# Side-chain swaps in a minibinder against an SRPBCC family protein

The starting design is a 72-residue minibinder that lays one strand alongside a strand of its target, an SRPBCC family protein from Pseudomonadota, and rests several side chains on a neighboring target helix. All the structures and outcomes here come from computation, and none has been measured.

Target sequence: MIQRSCRIPVPLADCFALYTRLKADEYIHSDALIAPITHIEMIQGKSFNEVGDVQRITFKGGAVIDEEVLAFVPNRQFVYRGTGFSQPLLSWLDHAKGSFEFEKDGDGTLVTWRYLFYLTPGLGIGPKRLVFKAVVVDLIWNRMMTKTLVNLTQIITLRALQAGKK

Starting binder: MSLMDKVEKFLAEELRKYAEETGNTNFYADIVTTHIDILSLNTFNFTATVEIYDLDTDEFLDRLIFEIEVEA

The predicted pose of the binder on its target:
């Protein structure tokens, strides 16, 4: 399990509203280990904000991840499940669960992002589990999640400042 | 050097100092949490909580808190 947090100096309701207007490609950026997102499409539902809504994220090179909304509680929580991982190392995943939690922190918002990996049953014993932890979890996902929260903090703070100037 | 490269380099150096101060190199580290505060649009404070485990026994040895300010 991975947990990362940030404090965004924007009131809770405004922070959550700005967060829900963003698409993943606006704050998840590519690097040497993660290909850029090329497009996001709804497979089920309309807005990715109701339980059972499913979006498909496609990466350069054709790899995909499907994300299903498991919980959407305004100003508090967003939980989702990732499936359909097509990348070679991620083929060892059965699914993953991500959650964003939003909480008032003075005049700002505490945002906590958690991520859990569930390996395919009968597969994840011994060396494969260790390789998955070292490469996917520790090297790729930890770094990606930290970079993403920096981006999210910058984007939401800037948009809140711009909105206040109007 | 990216903001993440600066943070990772800082953490590696702090773990090296921990090894020197304790006389122990037989451990692994787990970054349990990282908290990010924006100080300005391009400047961030990172607070990392790191747990130290014995490499051979997985015994919990220590919990360390590291803090760094970095500019993106």
């Amino acid at each position: 399990m991975i947990q990362r947090s940030c404090r965004i100096p924007v009131p809770l309701a405004d922070c959550f509203a700005l967060y829900t207007r963003l698409k993943a490609d606006e704050y998840i950026h590519s690097d040497a280990l993660i290909a850029p997102i090329t497009h996001i499409e709804m497979i089920q539902g309309k807005s990715f904000n109701e339980v059972g809504d499913v979006q498909r994220i496609t990466f350069k090179g054709g790899a995909v991840i499907d994300e299903e909304v498991l919980a959407f509680v305004p100003n508090r929580q967003f939980v989702y499940r990732g499936t359909g991982f097509s990348q070679p190392l991620l083929s060892w995943l059965d699914h993953a669960k991500g959650s964003f939690e939003f909480e008032k922190d003075g005049d700002g918002t505490l945002v906590t992002w958690r991520y859990l990996f569930y390996l395919t049953p009968g597969l994840g014993i011994g060396p494969k589990r260790l390789v998955f932890k070292a490469v996917v979890v520790d090297l790729i996902w930890n770094r990606m999640m930290t970079k993403t929260l920096v981006n999210l903090t910058q984007i939401i703070t800037l948009r809140a400042l711009q909105a206040g100037k109007k | 050097m990216s903001l993440m490269d600066k943070v990772e380099k800082f953490l590696a150096e702090e773990l090296r100092k921990y090894a020197e101060e304790t006389g122990n190199t037989n451990f692994y580290a787990d970054i349990v949490t990282t908290h990010i505060d924006i100080l300005s649009l391009n400047t961030f404070n990172f607070t990392a909580t790191v747990e130290i485990y014995d490499l051979d026994t997985d015994e919990f040895l220590d919990r360390l808190i590291f803090e760094i300010e970095v500019e993106a």

On the binder's first strand, T34 and I36 form backbone hydrogen bonds with target S5, and I36 also pairs with target R7. Binder L3, M4, I36, I38, L41, F44 and F46 cover the target helix from R143 to L158, with several converging on V150. Binder D5 and E8 add salt bridges to target R143.

Each variant is made from the current lead, the best design so far, and compared with it. The starting design holds that role first.

## T34S

T34S ranks far lower than the starting design. Binder T34 rests against target R4 while its backbone pairs with S5. Serine keeps the hydroxyl but lacks the methyl group, and the variant has no reliable bound arrangement. Reduced packing and serine's weaker preference for strands may both matter in this setting.

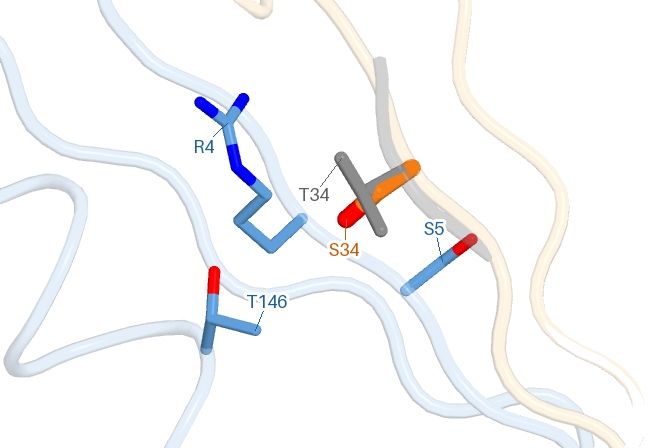
T34S beside target R4, S5 and T146, with the old side chain in gray, the new one in orange and target residues in blue. Only one of the repeated predictions is pictured each time, with dashes for its possible hydrogen bonds; the text follows the consensus of the predictions, so the two can differ.

## E8D, T33W and T34F

Together, E8D, T33W and T34F rank lower. Binder D8 preserves the salt bridge to target R143, and W33 only grazes Q3, much as threonine does. Binder F34 keeps its contacts with target R4 and S5 and also reaches T146. These contacts don't explain the drop, and no single swap can be blamed.

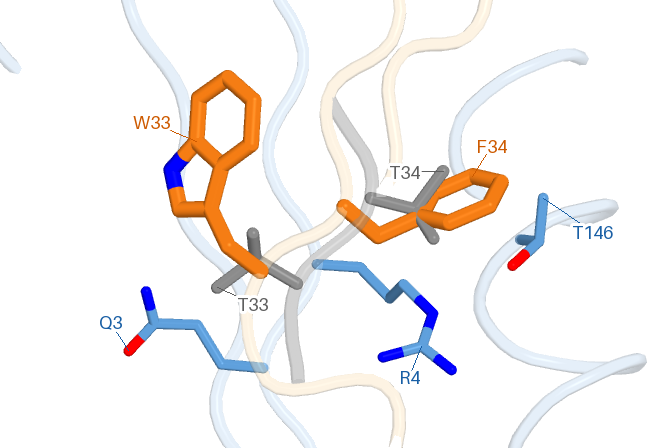
T34F and T33W with target Q3, R4 and T146.

## I38F

The I38F variant ranks far lower. Binder I38, on the first strand, nestles among target P9, T153 and T157. With phenylalanine there, the binder can't be placed with confidence, perhaps because a rigid ring fits poorly between the target's loop and helix.

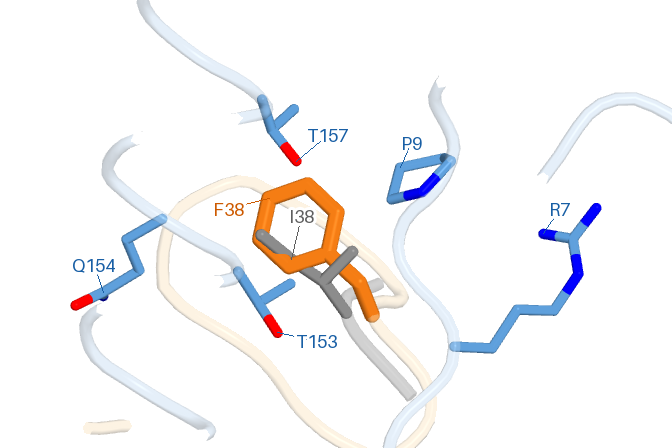
I38F among target R7, P9, T153, Q154 and T157.

## D37Y

D37Y also ranks far lower. Binder D37 only brushes target R7, yet tyrosine leaves the complex without a dependable structure. A negative charge near that arginine may matter more than the light contact suggests, or the ring may be hard to accommodate.

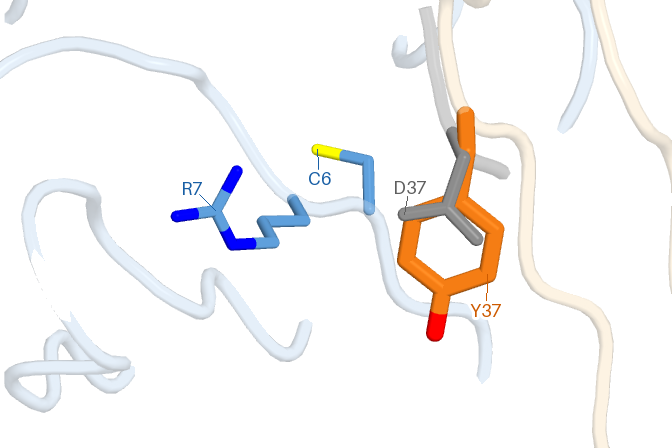
D37Y laid onto the earlier design's pose, near target C6 and R7.

## M4Q

With M4Q, the design ranks far lower. From the binder's first helix, M4 lies across target R143, T146 and K147. Glutamine retains only R143, and binder L3 loses target V150, although binder F44 picks up T153. A polar amide seems a poor substitute for methionine against the carbon-rich parts of these side chains.

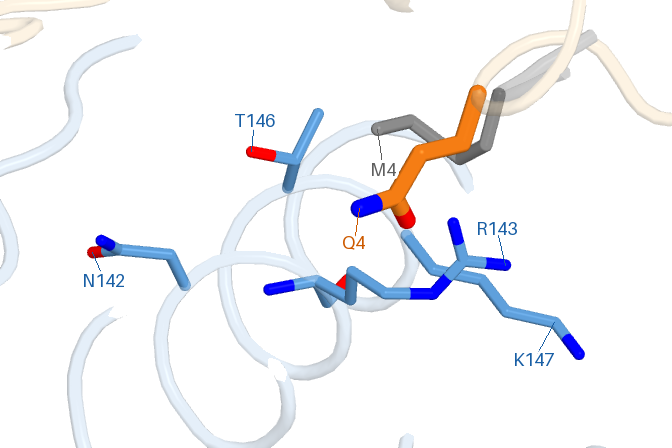
M4Q facing target N142, R143, T146 and K147.

## I36V

I36V ranks far lower than the current lead. Binder I36 spans the target's strand and helix, touching C6, T146, L149 and V150. Valine is just one carbon smaller, but no convincing complex emerges. It may reach too little of this largely nonpolar patch.

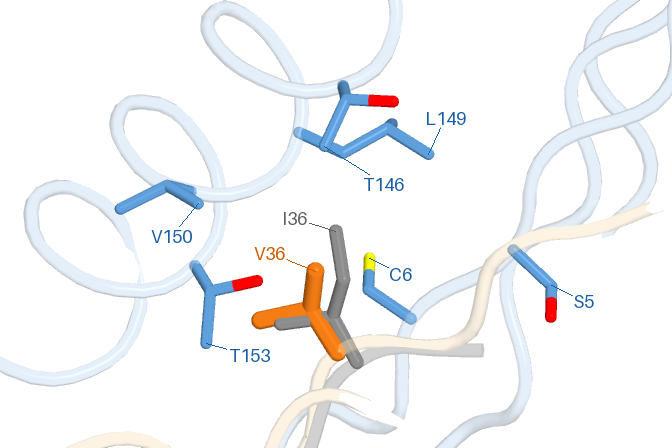
I36V with target S5, C6, T146, L149, V150 and T153.

## L3A

The L3A swap lands far lower in the ranking. Binder L3 extends from the first helix to target V150, and with alanine the binder's placement becomes uncertain. A lone methyl group is probably too short to cover that valine.

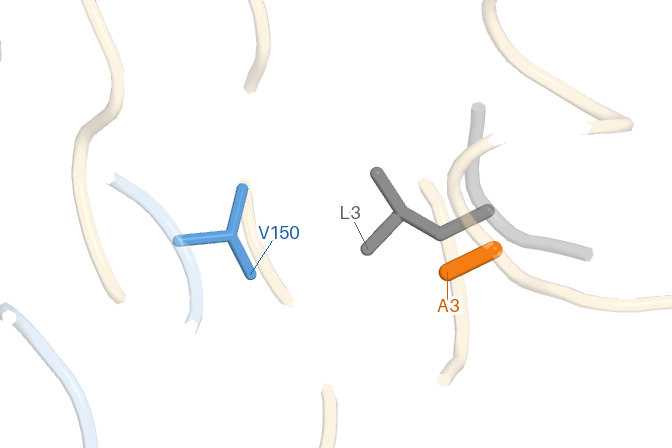
L3A opposite target V150.

## F44R

F44R ranks far lower. Binder F44, on the second strand, sets its ring against target V150 and Q154. Arginine yields no trustworthy bound structure, plausibly because it brings a charge into the hydrophobic cluster around V150.

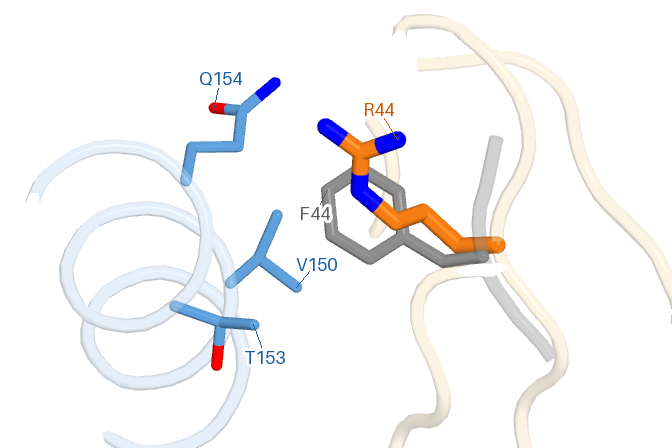
F44R laid onto the earlier design's pose, with target V150, T153 and Q154.

## F44I

F44I ranks far lower too. Isoleucine keeps the position nonpolar, yet the ring's contacts with target V150 and Q154 give way to an uncertain complex. Hydrophobicity alone appears insufficient, and phenylalanine's reach and flat face probably count.

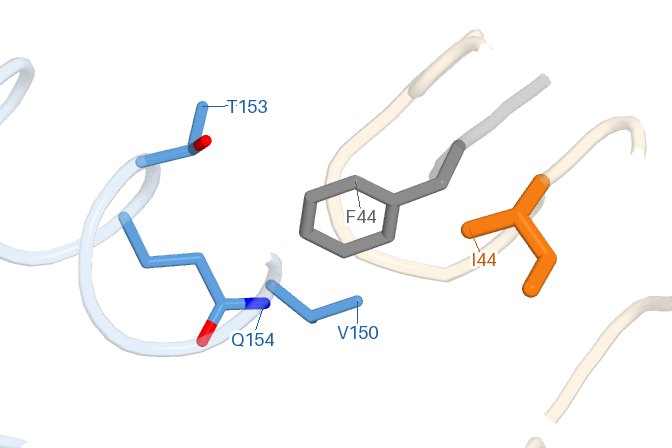
F44I beside target V150, T153 and Q154.

## I31K

The I31K variant ranks lower. Binder I31, on the first strand, skims target R4, whereas lysine makes no lasting target contact. Elsewhere, binder D30 gains a salt bridge to target K133 and binder F44 reaches T153. Those gains may be outweighed by putting a positive charge near R4.

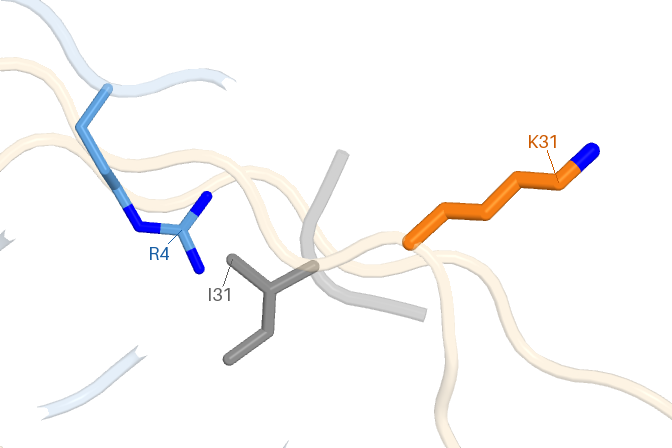
I31K near target R4.

## F44D

With F44D, the design ranks far lower. Short, charged aspartate replaces the ring that covers target V150 and Q154, and the binder finds no reliable position. Three chemically different replacements now point to the value of the aromatic ring.

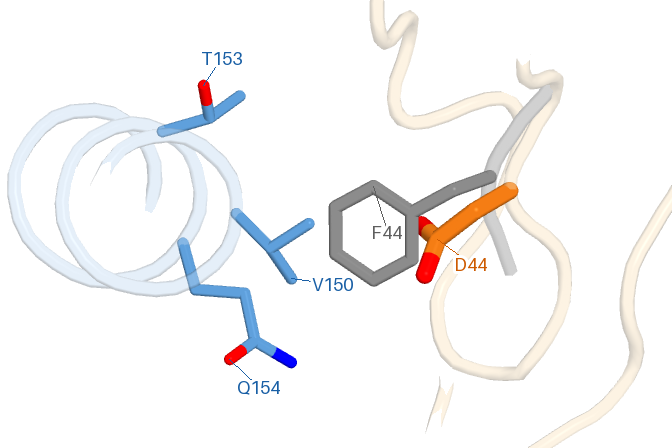
F44D laid onto the earlier design's pose, with target V150, T153 and Q154.

## I36S

I36S ranks far lower. Serine removes most of the side chain that meets target C6, T146, L149 and V150, leaving the bound structure in doubt. As with valine, inadequate reach is a reasonable explanation.

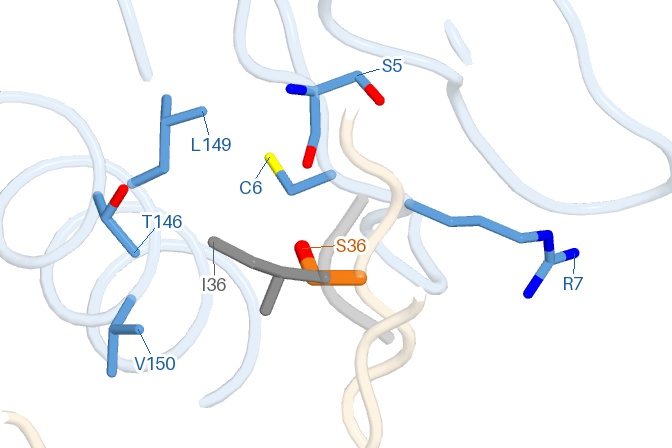
I36S laid onto the earlier design's pose, among target S5, C6, R7, T146, L149 and V150.

## H35I

H35I ranks higher and becomes the current lead. Binder H35 hydrogen-bonds to target S5 and touches S5, C6 and R7, while isoleucine touches only R7. The gains appear along the same binder strand: I31 settles against target R4, and D37 now contacts R7 and forms a salt bridge with it. Isoleucine branches close to the backbone and favors strands, so it may steady this edge and position its neighbors better.

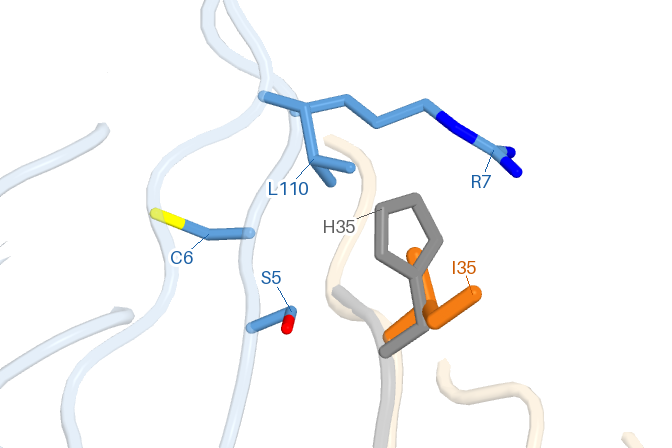
H35I with target S5, C6, R7 and L110.

## L3F

Added to H35I, L3F ranks higher and is carried forward. Phenylalanine meets target V150, as leucine does. Binder T34 gains contact with target R4 and binder F44 with T153, while binder I36 loses L149 and binder F46 eases off T146 and V150. Given the alanine result, a larger nonpolar side chain may cover V150 better, though these mixed shifts don't establish the cause.

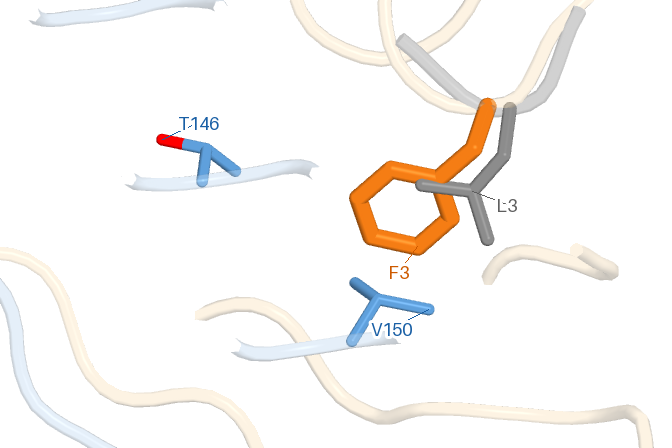
L3F beside target T146 and V150.

## D30W, I36Q and F44V

The combination of D30W, I36Q and F44V ranks far lower. In the current lead, binder D30 forms a salt bridge with target K133, though it also lies near the like-charged D138. Binder I36 touches target C6, T146 and V150, and binder F44 covers V150, T153 and Q154. The variant has no credible bound arrangement. Losing the ring fits the earlier results at position 44, but the three effects can't be separated.

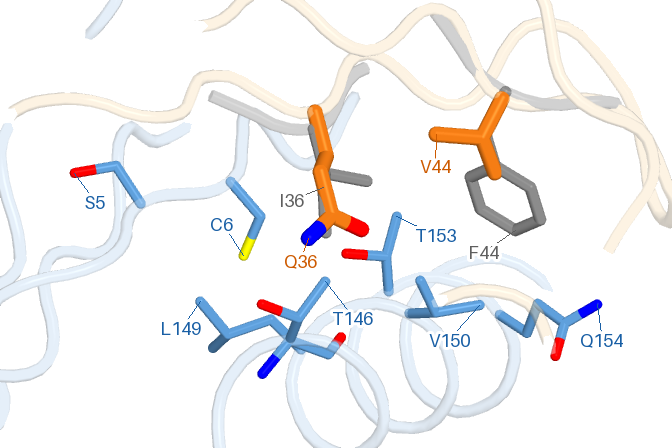
I36Q and F44V laid onto the earlier design's pose, with target S5, C6, T146, L149, V150, T153 and Q154.

## D37P

D37P ranks far lower. Binder D37 now lies against target R7 in a salt bridge, and with proline the complex is no longer well defined. Proline removes both the charge and a backbone hydrogen-bond donor, and may distort the strand beside binder I36. Like tyrosine, it leaves R7 without this acidic partner.

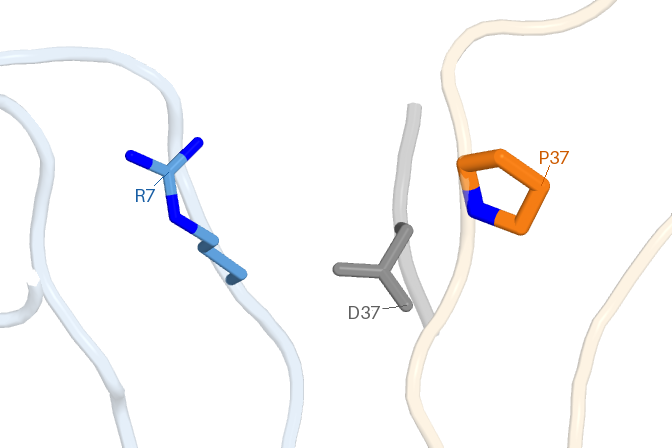
D37P next to target R7.

## T34S, D37E and A72V

T34S, D37E and A72V together rank about level with the current lead, which stays in place. Binder S34 loses target R4 but keeps its backbone bond to S5, and E37 touches R7 without the salt bridge. At the binder's end, V72 only grazes target Q154. Meanwhile, binder I36 regains target L149 and binder I38 reaches Q154.

T34S alone ranks far lower in the starting design, so its cost depends on context. Either the lead's earlier swaps or the accompanying ones may cushion it.

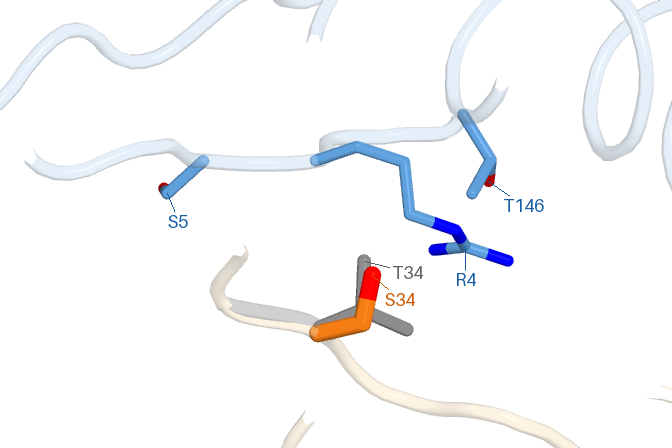
T34S with target R4, S5 and T146.

## I38M, F46Y and I68K

With I38M, F46Y and I68K, the design ranks higher, and all three join the current lead. Binder M38 keeps target P9, T153 and T157 and adds Q154. Binder Y46 just skims target T146, as phenylalanine does, and position 68, on the third strand, has no steady target contact before or after. Binder L41 gains target L158, while binder I36 loses T146.

Flexible methionine may fit where a rigid ring does not. It is the most visible change at the interface, but no variant isolates it, so the credit belongs to the group.

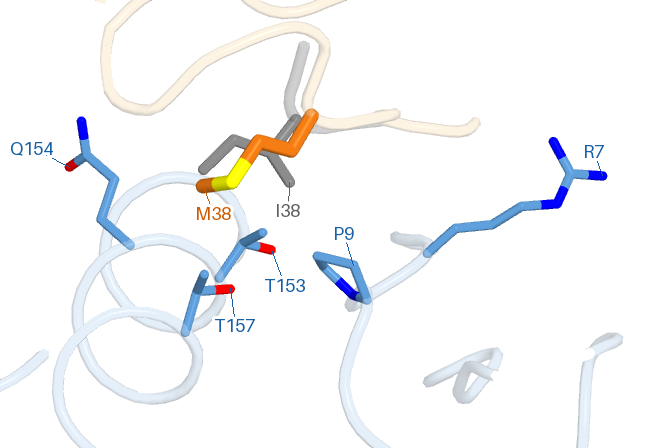
I38M among target R7, P9, T153, Q154 and T157.

## I36N

I36N ranks about the same, and the current lead keeps isoleucine. Asparagine preserves the backbone bonds to target S5 and R7 and the contacts with C6 and V150, and adds a hydrogen bond to the backbone of T146. That bond may offset the cost of burying a polar group. The valine and serine variants come from the starting design, so the surrounding swaps may also explain the difference.

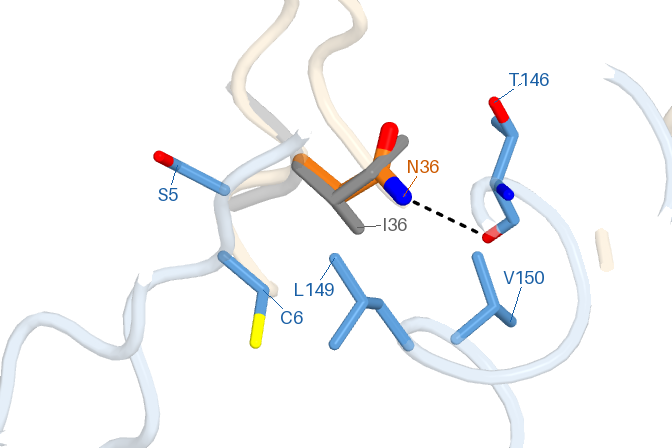
I36N with target S5, C6, T146, L149 and V150.

## The final design: L3F, H35I, I38M, F46Y and I68K

The best design overall carries L3F, H35I, I38M, F46Y and I68K. It ranks far higher than the start, and its interface is predicted with confidence.

Final binder: MSFMDKVEKFLAEELRKYAEETGNTNFYADIVTTIIDMLSLNTFNYTATVEIYDLDTDEFLDRLIFEKEVEA

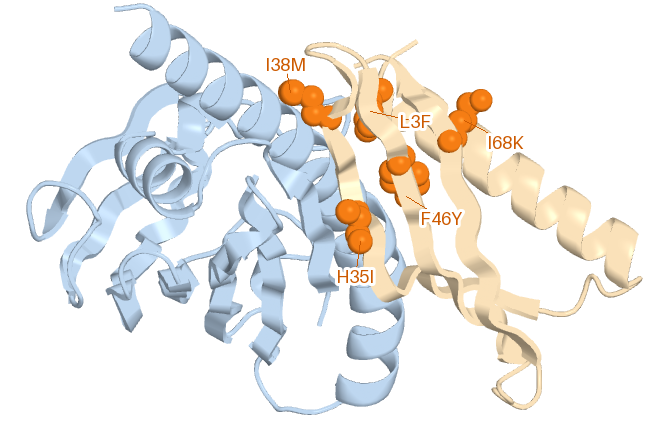
The whole final complex, with the target in pale blue, the binder in pale orange and side chains that differ from the start as orange spheres.

## What this target wants from a binder

The predictions favor a binder strand that pairs with target S5 and R7 through the backbone at positions 34 and 36. Along that strand, they prefer isoleucine to histidine at 35 and to lysine at 31. Threonine is the safer choice at 34, and an acidic residue suits 37, opposite target R7.

Against the target helix, they favor nonpolar cover: phenylalanine at binder positions 3 and 44 around V150, and methionine at 4 against R143 and T146. Position 36 appears to need enough reach for target C6 and V150, which isoleucine supplies and asparagine matches in the final design. Position 38 accepts isoleucine or methionine, the latter tested only alongside F46Y and I68K. Around this core, the best design has binder D5 and E8 paired with target R143, D30 with target K133, and L41 against target Q154 and L158.

The predictions argue against shrinking binder positions 3 or 36, putting glutamine at 4, giving up the ring at 44, adding phenylalanine at 38, or placing tyrosine or proline at 37.